# Designing a minibinder against a Flavobacteriales Mrr domain protein

This site posed a mixed chemical problem: its strands and loops placed hydrophobic side chains beside charged residues and exposed backbone groups. A binder had to cover the nonpolar surface without leaving polar groups buried and unpaired. The target was a type IV restriction endonuclease Mrr domain-containing protein from Flavobacteriales, possibly a single domain of it. All structures and binding effects here were computed, not measured, and may be mistaken.

Target sequence: MKDWEKYEIQIFEKLDELFPNSDIKKDQRIIGRYSERSRQIDILVKSQSIGRELLIVIDCKKFSKKIDIKTVESFIGFSEDVGAHIGIMITNVGYTKSAEKRAKNHHKDIQLDVVKFIDFEDYEFSFDICSLCDKDDGISRGIIKWDNPLPVVENGKVTLINLGSCSYCSESYVKCQGCGQMIHLGVDIEETECLCEYTYGIESEYVGNGLTEERLRIRNKNDKPPEFIDPNQTNLFE

Starting binder: MTIEELADRLVAAGLSDREILLRLSEFNRRERMRDPNSRLVIVNVVMSEDGSEIVYYARPPDQAPPLN

Computed backbone of the complex, before any changes:
Amino acid sequence: MKDWEKYEIQIFEKLDELFPNSDIKKDQRIIGRYSERSRQIDILVKSQSIGRELLIVIDCKKFSKKIDIKTVESFIGFSEDVGAHIGIMITNVGYTKSAEKRAKNHHKDIQLDVVKFIDFEDYEFSFDICSLCDKDDGISRGIIKWDNPLPVVENGKVTLINLGSCSYCSESYVKCQGCGQMIHLGVDIEETECLCEYTYGIESEYVGNGLTEERLRIRNKNDKPPEFIDPNQTNLFE
Amino acid sequence: MTIEELADRLVAAGLSDREILLRLSEFNRRERMRDPNSRLVIVNVVMSEDGSEIVYYARPPDQAPPLN
């Protein structure tokens, strides 16, 4: 197992770089909250990023075949059982297309990545941290939870925009997938432009009975005529 | 399939901007129905004086309006 020991050392060195203020330990055991069994975690990262302990579980596996969707789903179930917020699978082989999609499209409770070991040296783990919580010395920061991407269509080009909110302080954000810029939104904040020249704003609208709705506005400067899409229409092509 | 893949297919097929937006909006509606924790409720497209504008209803996690 000499080559695997080299990989393990390299993984730890990279993890120190990715998560600089974290406690990183191998071969930890946690009682699964659903299975009630002792579960062994290859590498456990504990980070104080969100006002609570952020648990990152990393599974380092050596396989002879491409990882299929069932293996990824097993890792999802494992990650949920140990209460992880983030799961990273690092393997020596590639993943089937369906396995990669399964991990990428998992939106519920856990953020997932699957990575080949050969690609891990250049790996950049991206989770988005609330900038307001980030300003407080010694205080953990919330993670932005992104909803499904919103399309903006211009001249046959689609740009995807994510709306999200901080898991701790509930502040609203957008992220433009065209330029990667993340922008904090608030009802008292002037509209802000991303590098793709889309402008973003959020308005609060009172809807009665002590309730408010927040309305996200995404604007571009193209000369396209207006198109109205009824948001309550269930069949657009009848 | 992902919304990125669907977008690529629609663009490659040469559909108008309106047709692309309508199909991607329907895809998003179906995805929201599968995820009860989604905070997006309503999608509109409204033109502004400076160009096209997209308006979505969004809510804080603790004040979300009911789904239609």
């Amino acid at each position: 197992m000499k080559d695997w020991e080299k990989y393990e050392i390299q993984i730890f060195e990279k993890l120190d770089e990715l998560f600089p203020n974290s406690d990183i330990k191998k071969d930890q055991r946690i009682i699964g909250r659903y299975s009630e069994r002792s579960r062994q975690i290859d590498i456990l990262v504990k980070s104080q990023s969100i006002g609570r302990e952020l648990l990152i579980v990393i599974d380092c596996k050596k396989f002879s075949k491409k990882i299929d969707i069932k293996t990824v789903e097993s890792f999802i179930g494992f990650s949920e059982d140990v209460g992880a917020h983030i799961g990273i699978m690092i393997t020596n082989v590639g993943y089937t297309k369906s396995a990669e999609k399964r991990a990428k499209n998992h939106h519920k409770d856990i953020q997932l990545d699957v990575v080949k070991f050969i690609d891990f040296e250049d790996y950049e783990f991206s989770f988005d941290i609330c900038s307001l919580c980030d300003k407080d010395d010694g205080i953990s920061r919330g993670i932005i939870k992104w909803d499904n991407p919103l399309p903006v269509v211009e001249n046959g080009k689609v740009t995807l925009i994510n709306l999200g909110s901080c898991s701790y302080c509930s502040e609203s954000y957008v992220k433009c997938q065209g330029c990667g810029q993340m922008i904090h939104l608030g009802v008292d904040i002037e509209e802000t432009e991303c590098l793709c020249e889309y402008t973003y704003g959020i308005e609060s609208e009172y809807v009665g009975n002590g309730l408010t709705e927040e309305r996200l506005r995404i604007r571009n400067k193209n000369d396209k005529p207006p198109e109205f899409i009824d948001p309550n229409q269930t069949n657009l092509f009848e | 399939m992902t919304i990125e893949e669907l977008a690529d297919r629609l663009v490659a097929a040469g559909l108008s901007d309106r047709e692309i937006l309508l199909r991607l909006s329907e895809f998003n509606r179906r995805e929201r129905m599968r995820d009860p924790n989604s905070r997006l409720v309503i999608v509109n497209v409204v033109m502004s004086e400076d160009g096209s504008e997209i308006v979505y209803y969004a809510r804080p996690p603790d004040q979300a309006p009911p789904l239609n």

Each mutant was compared with the parent sequence, meaning the best design up to that point. Residues numbered up to 68 below belong to the binder, and all higher numbers to the target.

## 1. Asn28→Thr

Asn28, in the binder's second helix, hydrogen-bonded to the backbone of target Pro149. Computed binding went down sharply with threonine, and the mutant had no reliable pose. Threonine's short, branched side chain probably could not reproduce the amide's bond.

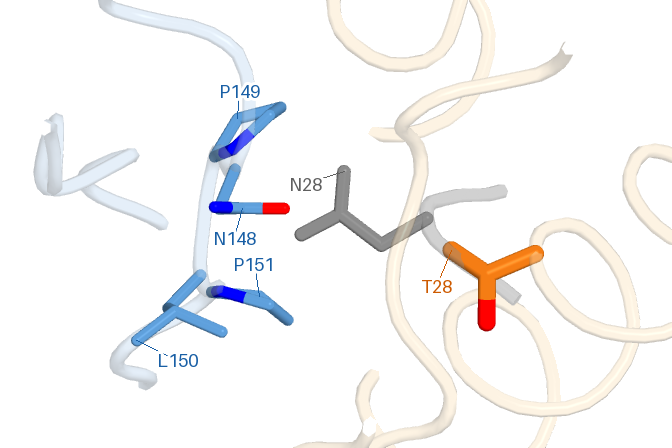
Asn28→Thr near target Asn148, Pro149 and Leu150, with the old side chain gray, the new one orange and target residues blue. In every panel, a dashed line is a polar contact in that particular model; the text goes by what most predictions agree on, which may be fewer bonds.

## 2. Glu5→Asp

Glu5, in the first helix, had no consistent target contact. The mutant ranked level with the parent sequence and was not kept. Asp5 formed a salt bridge with target Lys101 in a shifted pose, but such a peripheral ion pair may add little in water.

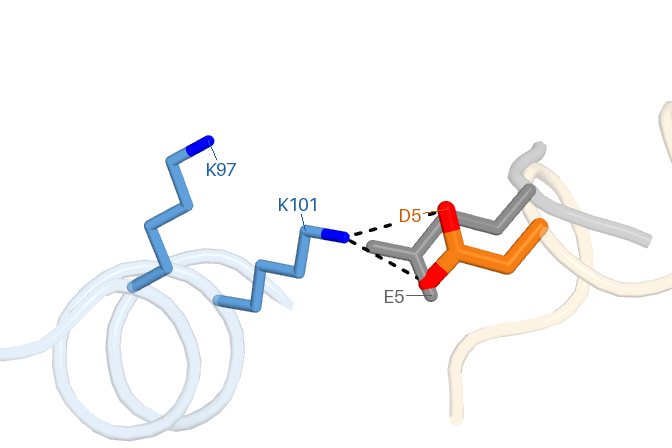
Glu5→Asp with target Lys97 and Lys101.

## 3. Asn28→Ser

Serine replaced the amide that bonded to the backbone of target Pro149. This mutant was predicted to bind far worse, and no dependable pose emerged. Since both serine and threonine fared badly, insufficient reach seemed a likelier cause than branching.

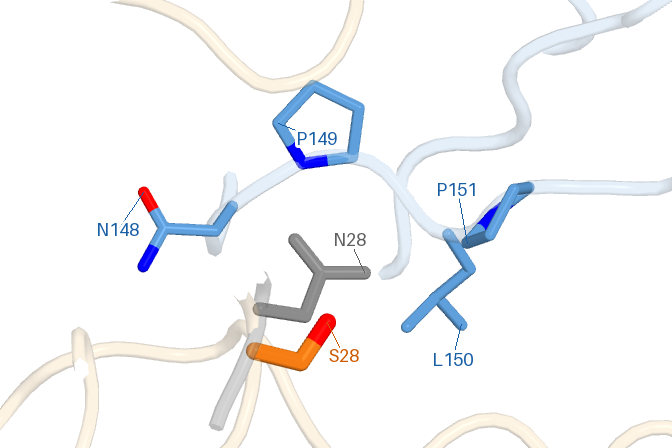
Asn28→Ser laid onto the parent's pose, with target Asn148, Pro149 and Leu150.

## 4. Asp50→Pro

Asp50, in the loop before the second strand, made a salt bridge with target Arg219. Proline left computed binding essentially unchanged, and the parent sequence stayed. Pro50 lay against target Asp223, while the pose moved and Glu53 paired with target Arg215. The original bridge appeared replaceable.

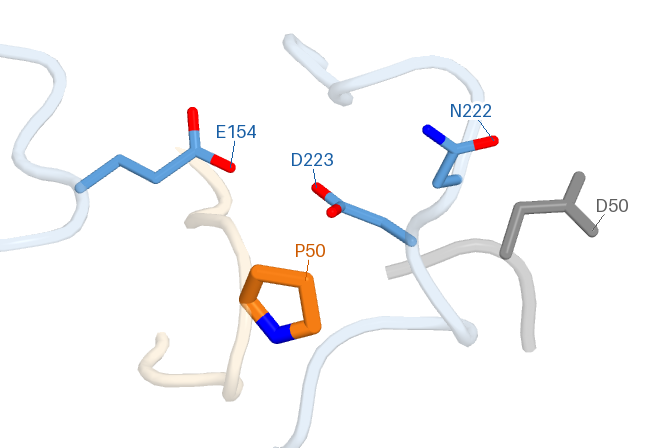
Asp50→Pro near target Asn222 and Asp223, with the old binder laid onto the new pose.

## 5. Arg18→Phe, Glu49→Ala and Tyr56→Met

Helical Arg18 rested against target Glu227, and loop residue Glu49 had no stable contact. Tyr56, in the second strand, touched target Leu150 and Ile218 and hydrogen-bonded to the backbones of Pro151 and Leu216. The mutant ranked far higher and became the parent sequence.

In the shifted pose, Phe18 met target Ile229 and Ala49 made a backbone hydrogen bond with Glu227. Met56 touched Leu150 and Pro151, keeping the Leu216 bond but losing the one to Pro151. Binder Glu26, Arg29 and Ile42 gathered on target Phe237. Removing Glu49's charge may have eased the approach to acidic Glu227, though no substitution could be credited individually.

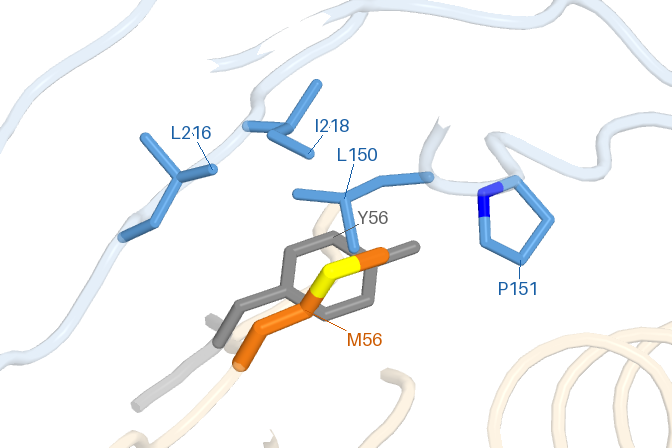
Tyr56→Met with target Leu150, Pro151, Leu216 and Ile218.

## 6. Asn44→His, Glu53→Asp and Ala58→Val

Among these strand residues, Asn44 grazed target residues 233–237, Glu53 formed salt bridges with Arg217 and Arg219, and Ala58 paired with the backbone of Glu214. Together, the substitutions were expected to reduce affinity greatly.

His44 bonded to target Asp230, Asp53 retained both bridges, and Val58 retained the backbone bond. These local contacts did not explain the drop, although Glu26 and Ile42 both lost touch with target Phe237.

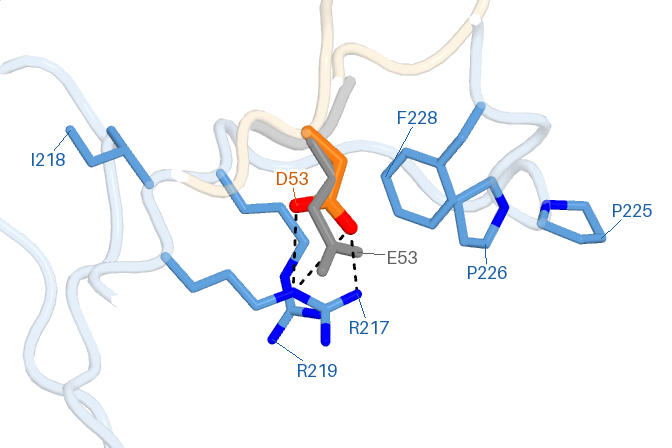
Glu53→Asp with target Arg217, Arg219, Pro226 and Phe228.

## 7. Glu26→Gln, Asn28→Thr and Met56→Tyr

Glu26 lay on target Phe237, Asn28 bonded to the backbones of Asn148 and Pro149, and Met56 touched Leu150 and Pro151. The combination ranked far lower and gave no trustworthy pose. Thr28 was the leading suspect, given its earlier effect alone, and could have masked whatever the other substitutions did.

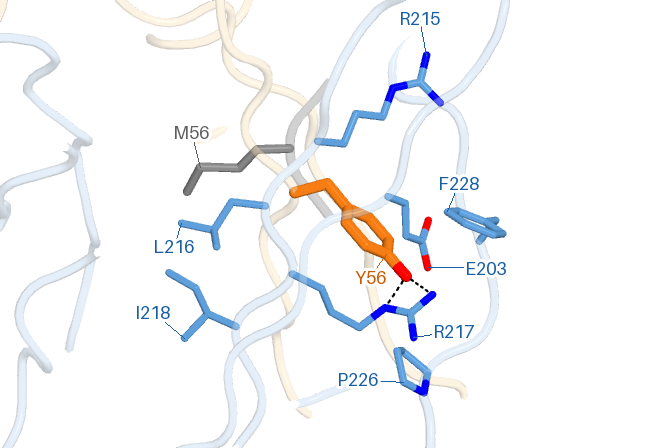
Met56→Tyr with target Arg215, Leu216, Arg217 and Ile218.

## 8. Leu24→Ala, Glu26→Asp and Ser52→Glu

In the second helix, Leu24 covered target Pro151 and Val158, and Glu26 touched Phe237. Loop residue Ser52 shared a backbone hydrogen bond with Asn220. Computed binding fell steeply, with no convincing pose. Trimming Leu24 may have left a hydrophobic gap, but shortening Glu26 or enlarging Ser52 could also have contributed.

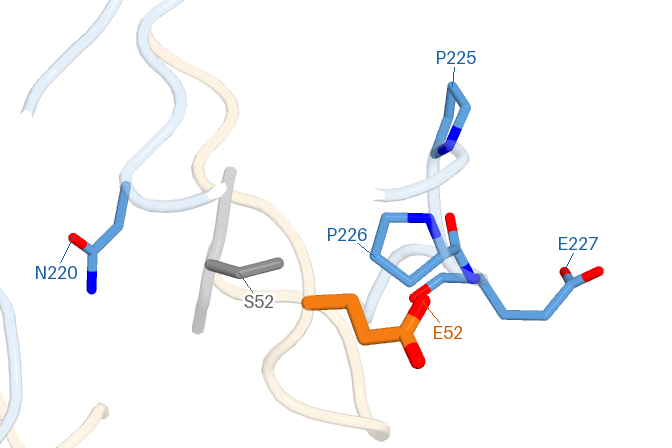
Ser52→Glu laid onto the parent's pose, with target Asn220, Pro226 and Glu227.

## 9. Leu40→Phe, Ile42→Gln and Ala49→Val

Leu40 touched target Glu214, Ile42 in the first strand contacted Leu150 and Phe237, and Ala49 bonded to the backbone of Glu227. Much worse binding was predicted for this mutant. The pose shifted and Phe40 reached target Leu163, while Gln42 and Val49 held no lasting contacts. Losing both hydrophobic packing and a backbone bond plausibly hurt, though the effects could not be separated.

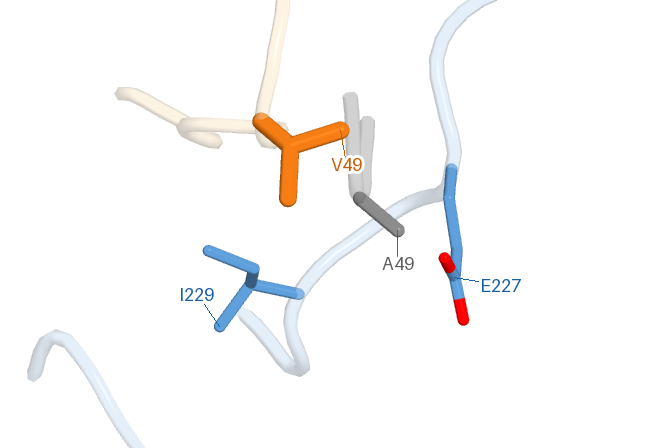
Ala49→Val with target Glu227 and Ile229.

## 10. Ile42→Lys

Here only Ile42, with its contacts to target Leu150 and Phe237, was replaced. The mutant ranked far below the parent sequence. Lys42 lay against target Glu238 instead, and in the altered pose Glu26 and Arg29 also left Phe237. Like glutamine, lysine has a polar end that probably suited this hydrophobic cluster poorly.

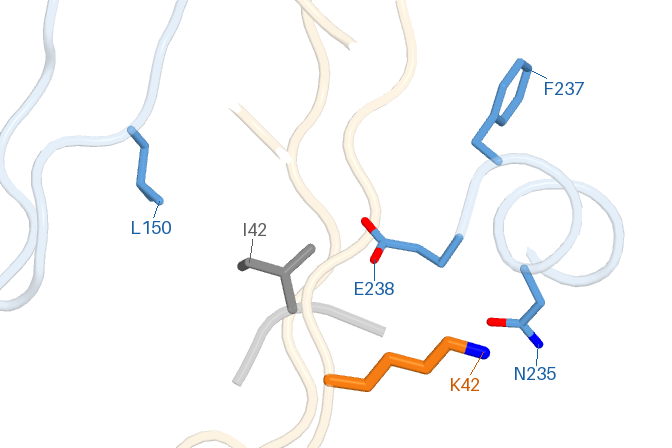
Ile42→Lys with target Leu150, Phe237 and Glu238.

## 11. Met56→Tyr

Met56 touched target Leu150 and Pro151 and paired with the backbone of Leu216. Restoring tyrosine was expected to enhance affinity, and this mutant became the parent sequence.

Tyr56 kept those contacts, added packing against target Ile218 and regained the hydrogen bond to the Pro151 backbone. Its ring probably filled the space better while supplying a hydroxyl that methionine lacks. This suggested that mutant 5 had gained through positions 18 or 49, despite Met56.

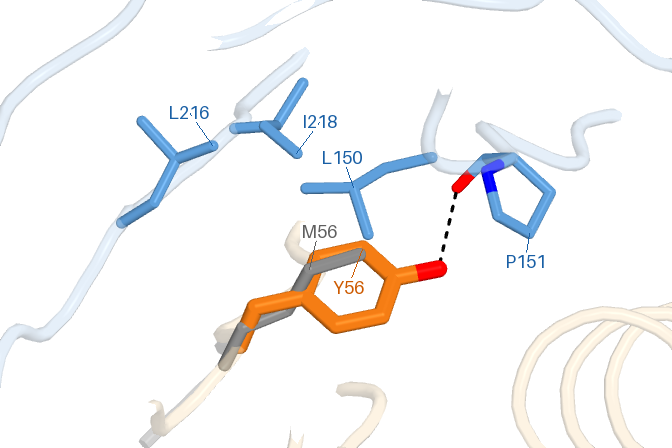
Met56→Tyr with target Leu150, Pro151, Leu216 and Ile218.

## 12. Asp17→Leu, Arg39→Asn and Gln63→Leu

Asp17, in the second helix, lay along target residues 153–155 and bonded to the backbones of Asn155 and Gly156. In the loops, Arg39 bonded to target Ser165 and Gln63 touched Leu211. Computed binding dropped heavily, and the pose was unresolved. Leucine cannot accept hydrogen bonds as the Asp17 carboxylate did, a plausible but unisolated cause.

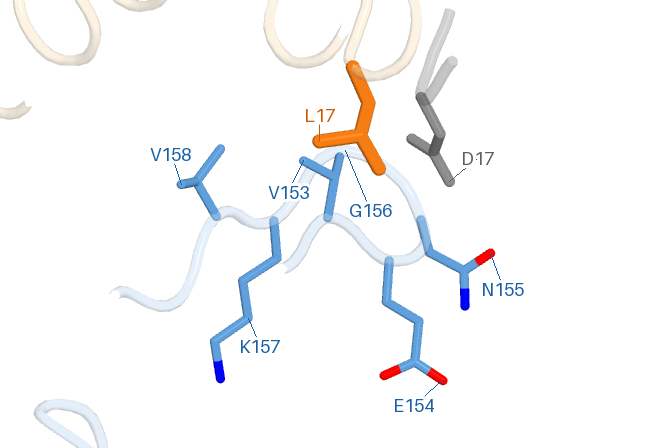
Asp17→Leu laid onto the parent's pose, with target Val153, Asn155 and Gly156.

## 13. Asn28→Thr

In the current parent sequence, Asn28 bonded to the backbones of target Asn148 and Pro149. The threonine mutant was again predicted to bind far worse, without a credible pose. Gains elsewhere apparently could not compensate for losing this amide.

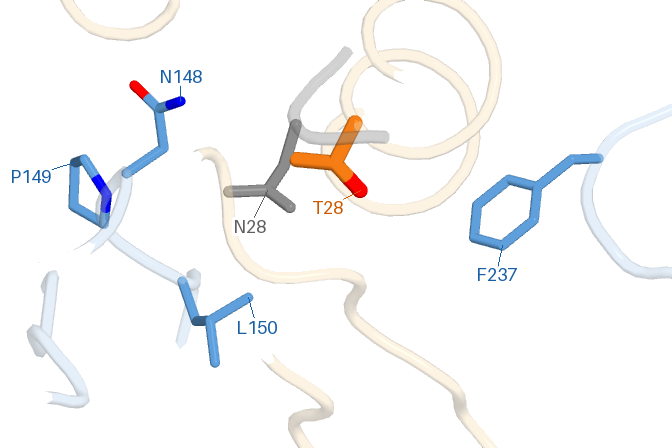
Asn28→Thr laid onto the parent's pose, with target Asn148, Pro149 and Phe237.

## 14. Ser52→Thr

Ser52 made a backbone hydrogen bond with target Asn220 just before the binder's second strand. Adding a methyl group sent computed binding far down. Thr52 touched target Val152 and bonded to the backbone of Ile218, both previously partners of Ile54. The strand pairing seemed to have slipped, perhaps because this position tolerated little extra bulk, which would also fit the Glu52 mutant.

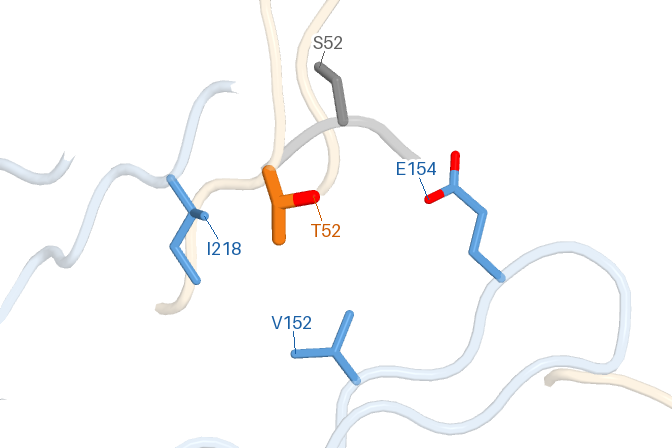
Ser52→Thr near target Val152 and Ile218, with the old binder laid onto the new pose.

## 15. Phe18→Val

Phe18 had no persistent target contact in this parent sequence. Valine ranked about equally and was not carried forward. Val18 only brushed target Leu236, and new contacts from Leu22, Asn44 and Val45 brought no net benefit. An aromatic ring therefore seemed unnecessary here.

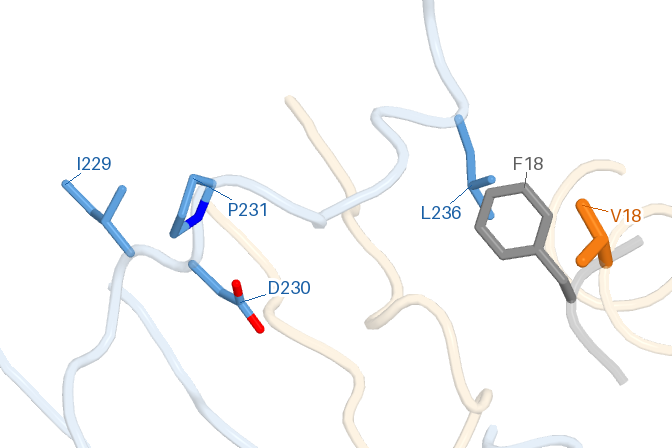
Phe18→Val with target Ile229 and Leu236.

## 16. Glu4→Lys, Asp17→Tyr and Glu26→Gln

Glu4 touched target Leu160, Asp17 bonded to the backbones of Asn155 and Gly156, and Glu26 lay on Phe237. This set was expected to reduce affinity severely, and no secure pose was found. As in mutant 12, losing the small Asp17 carboxylate was a likely contributor, although it was never replaced alone.

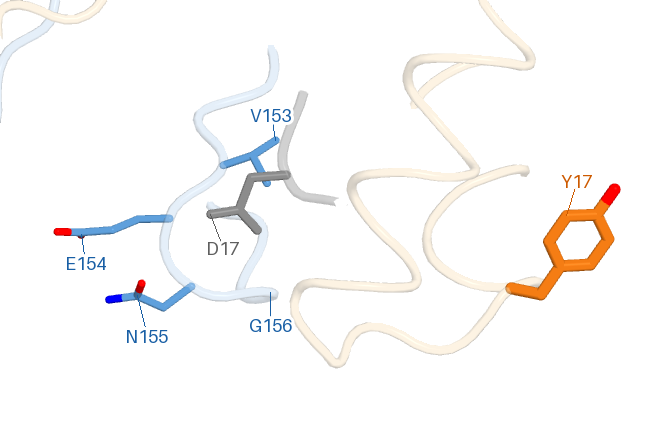
Asp17→Tyr laid onto the parent's pose, with target Val153, Asn155 and Gly156.

## The final design

Mutant 11 was the best overall. It differed from the start only by Arg18→Phe and Glu49→Ala, ranked far higher, and had a confidently predicted interface.

Final binder: MTIEELADRLVAAGLSDFEILLRLSEFNRRERMRDPNSRLVIVNVVMSADGSEIVYYARPPDQAPPLN

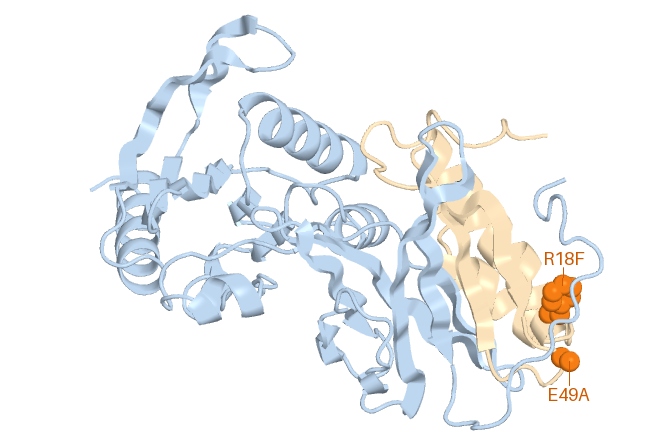
The final complex, with the target pale blue, the binder pale orange and side chains that differ from the start as orange spheres.

## What the target wanted from a binder

The predictions favored specific bonds to the target's backbone, surrounded by hydrophobic packing. The clearest preferences were an Asn28 amide reaching target Asn148 and Pro149, a nonpolar Ile42 against Leu150 and Phe237, and a Tyr56 that packed while bonding to Pro151. A small Ser52 suited the start of the strand pairing, which continued through binder Ile54, Tyr56 and Ala58 to target Ile218, Leu216 and Glu214.

Evidence from combined substitutions more tentatively supported Asp17 at the target's Asn155–Gly156 loop, Leu24 over Pro151 and Val158, and a small, neutral Ala49 beside Glu227. Position 18 accepted either phenylalanine or valine, and changing the peripheral salt bridges at positions 5 and 50 made little difference. The predictions argued against short hydroxyl side chains at 28, polar or charged ones at 42, added bulk at 52, and methionine in place of tyrosine at 56.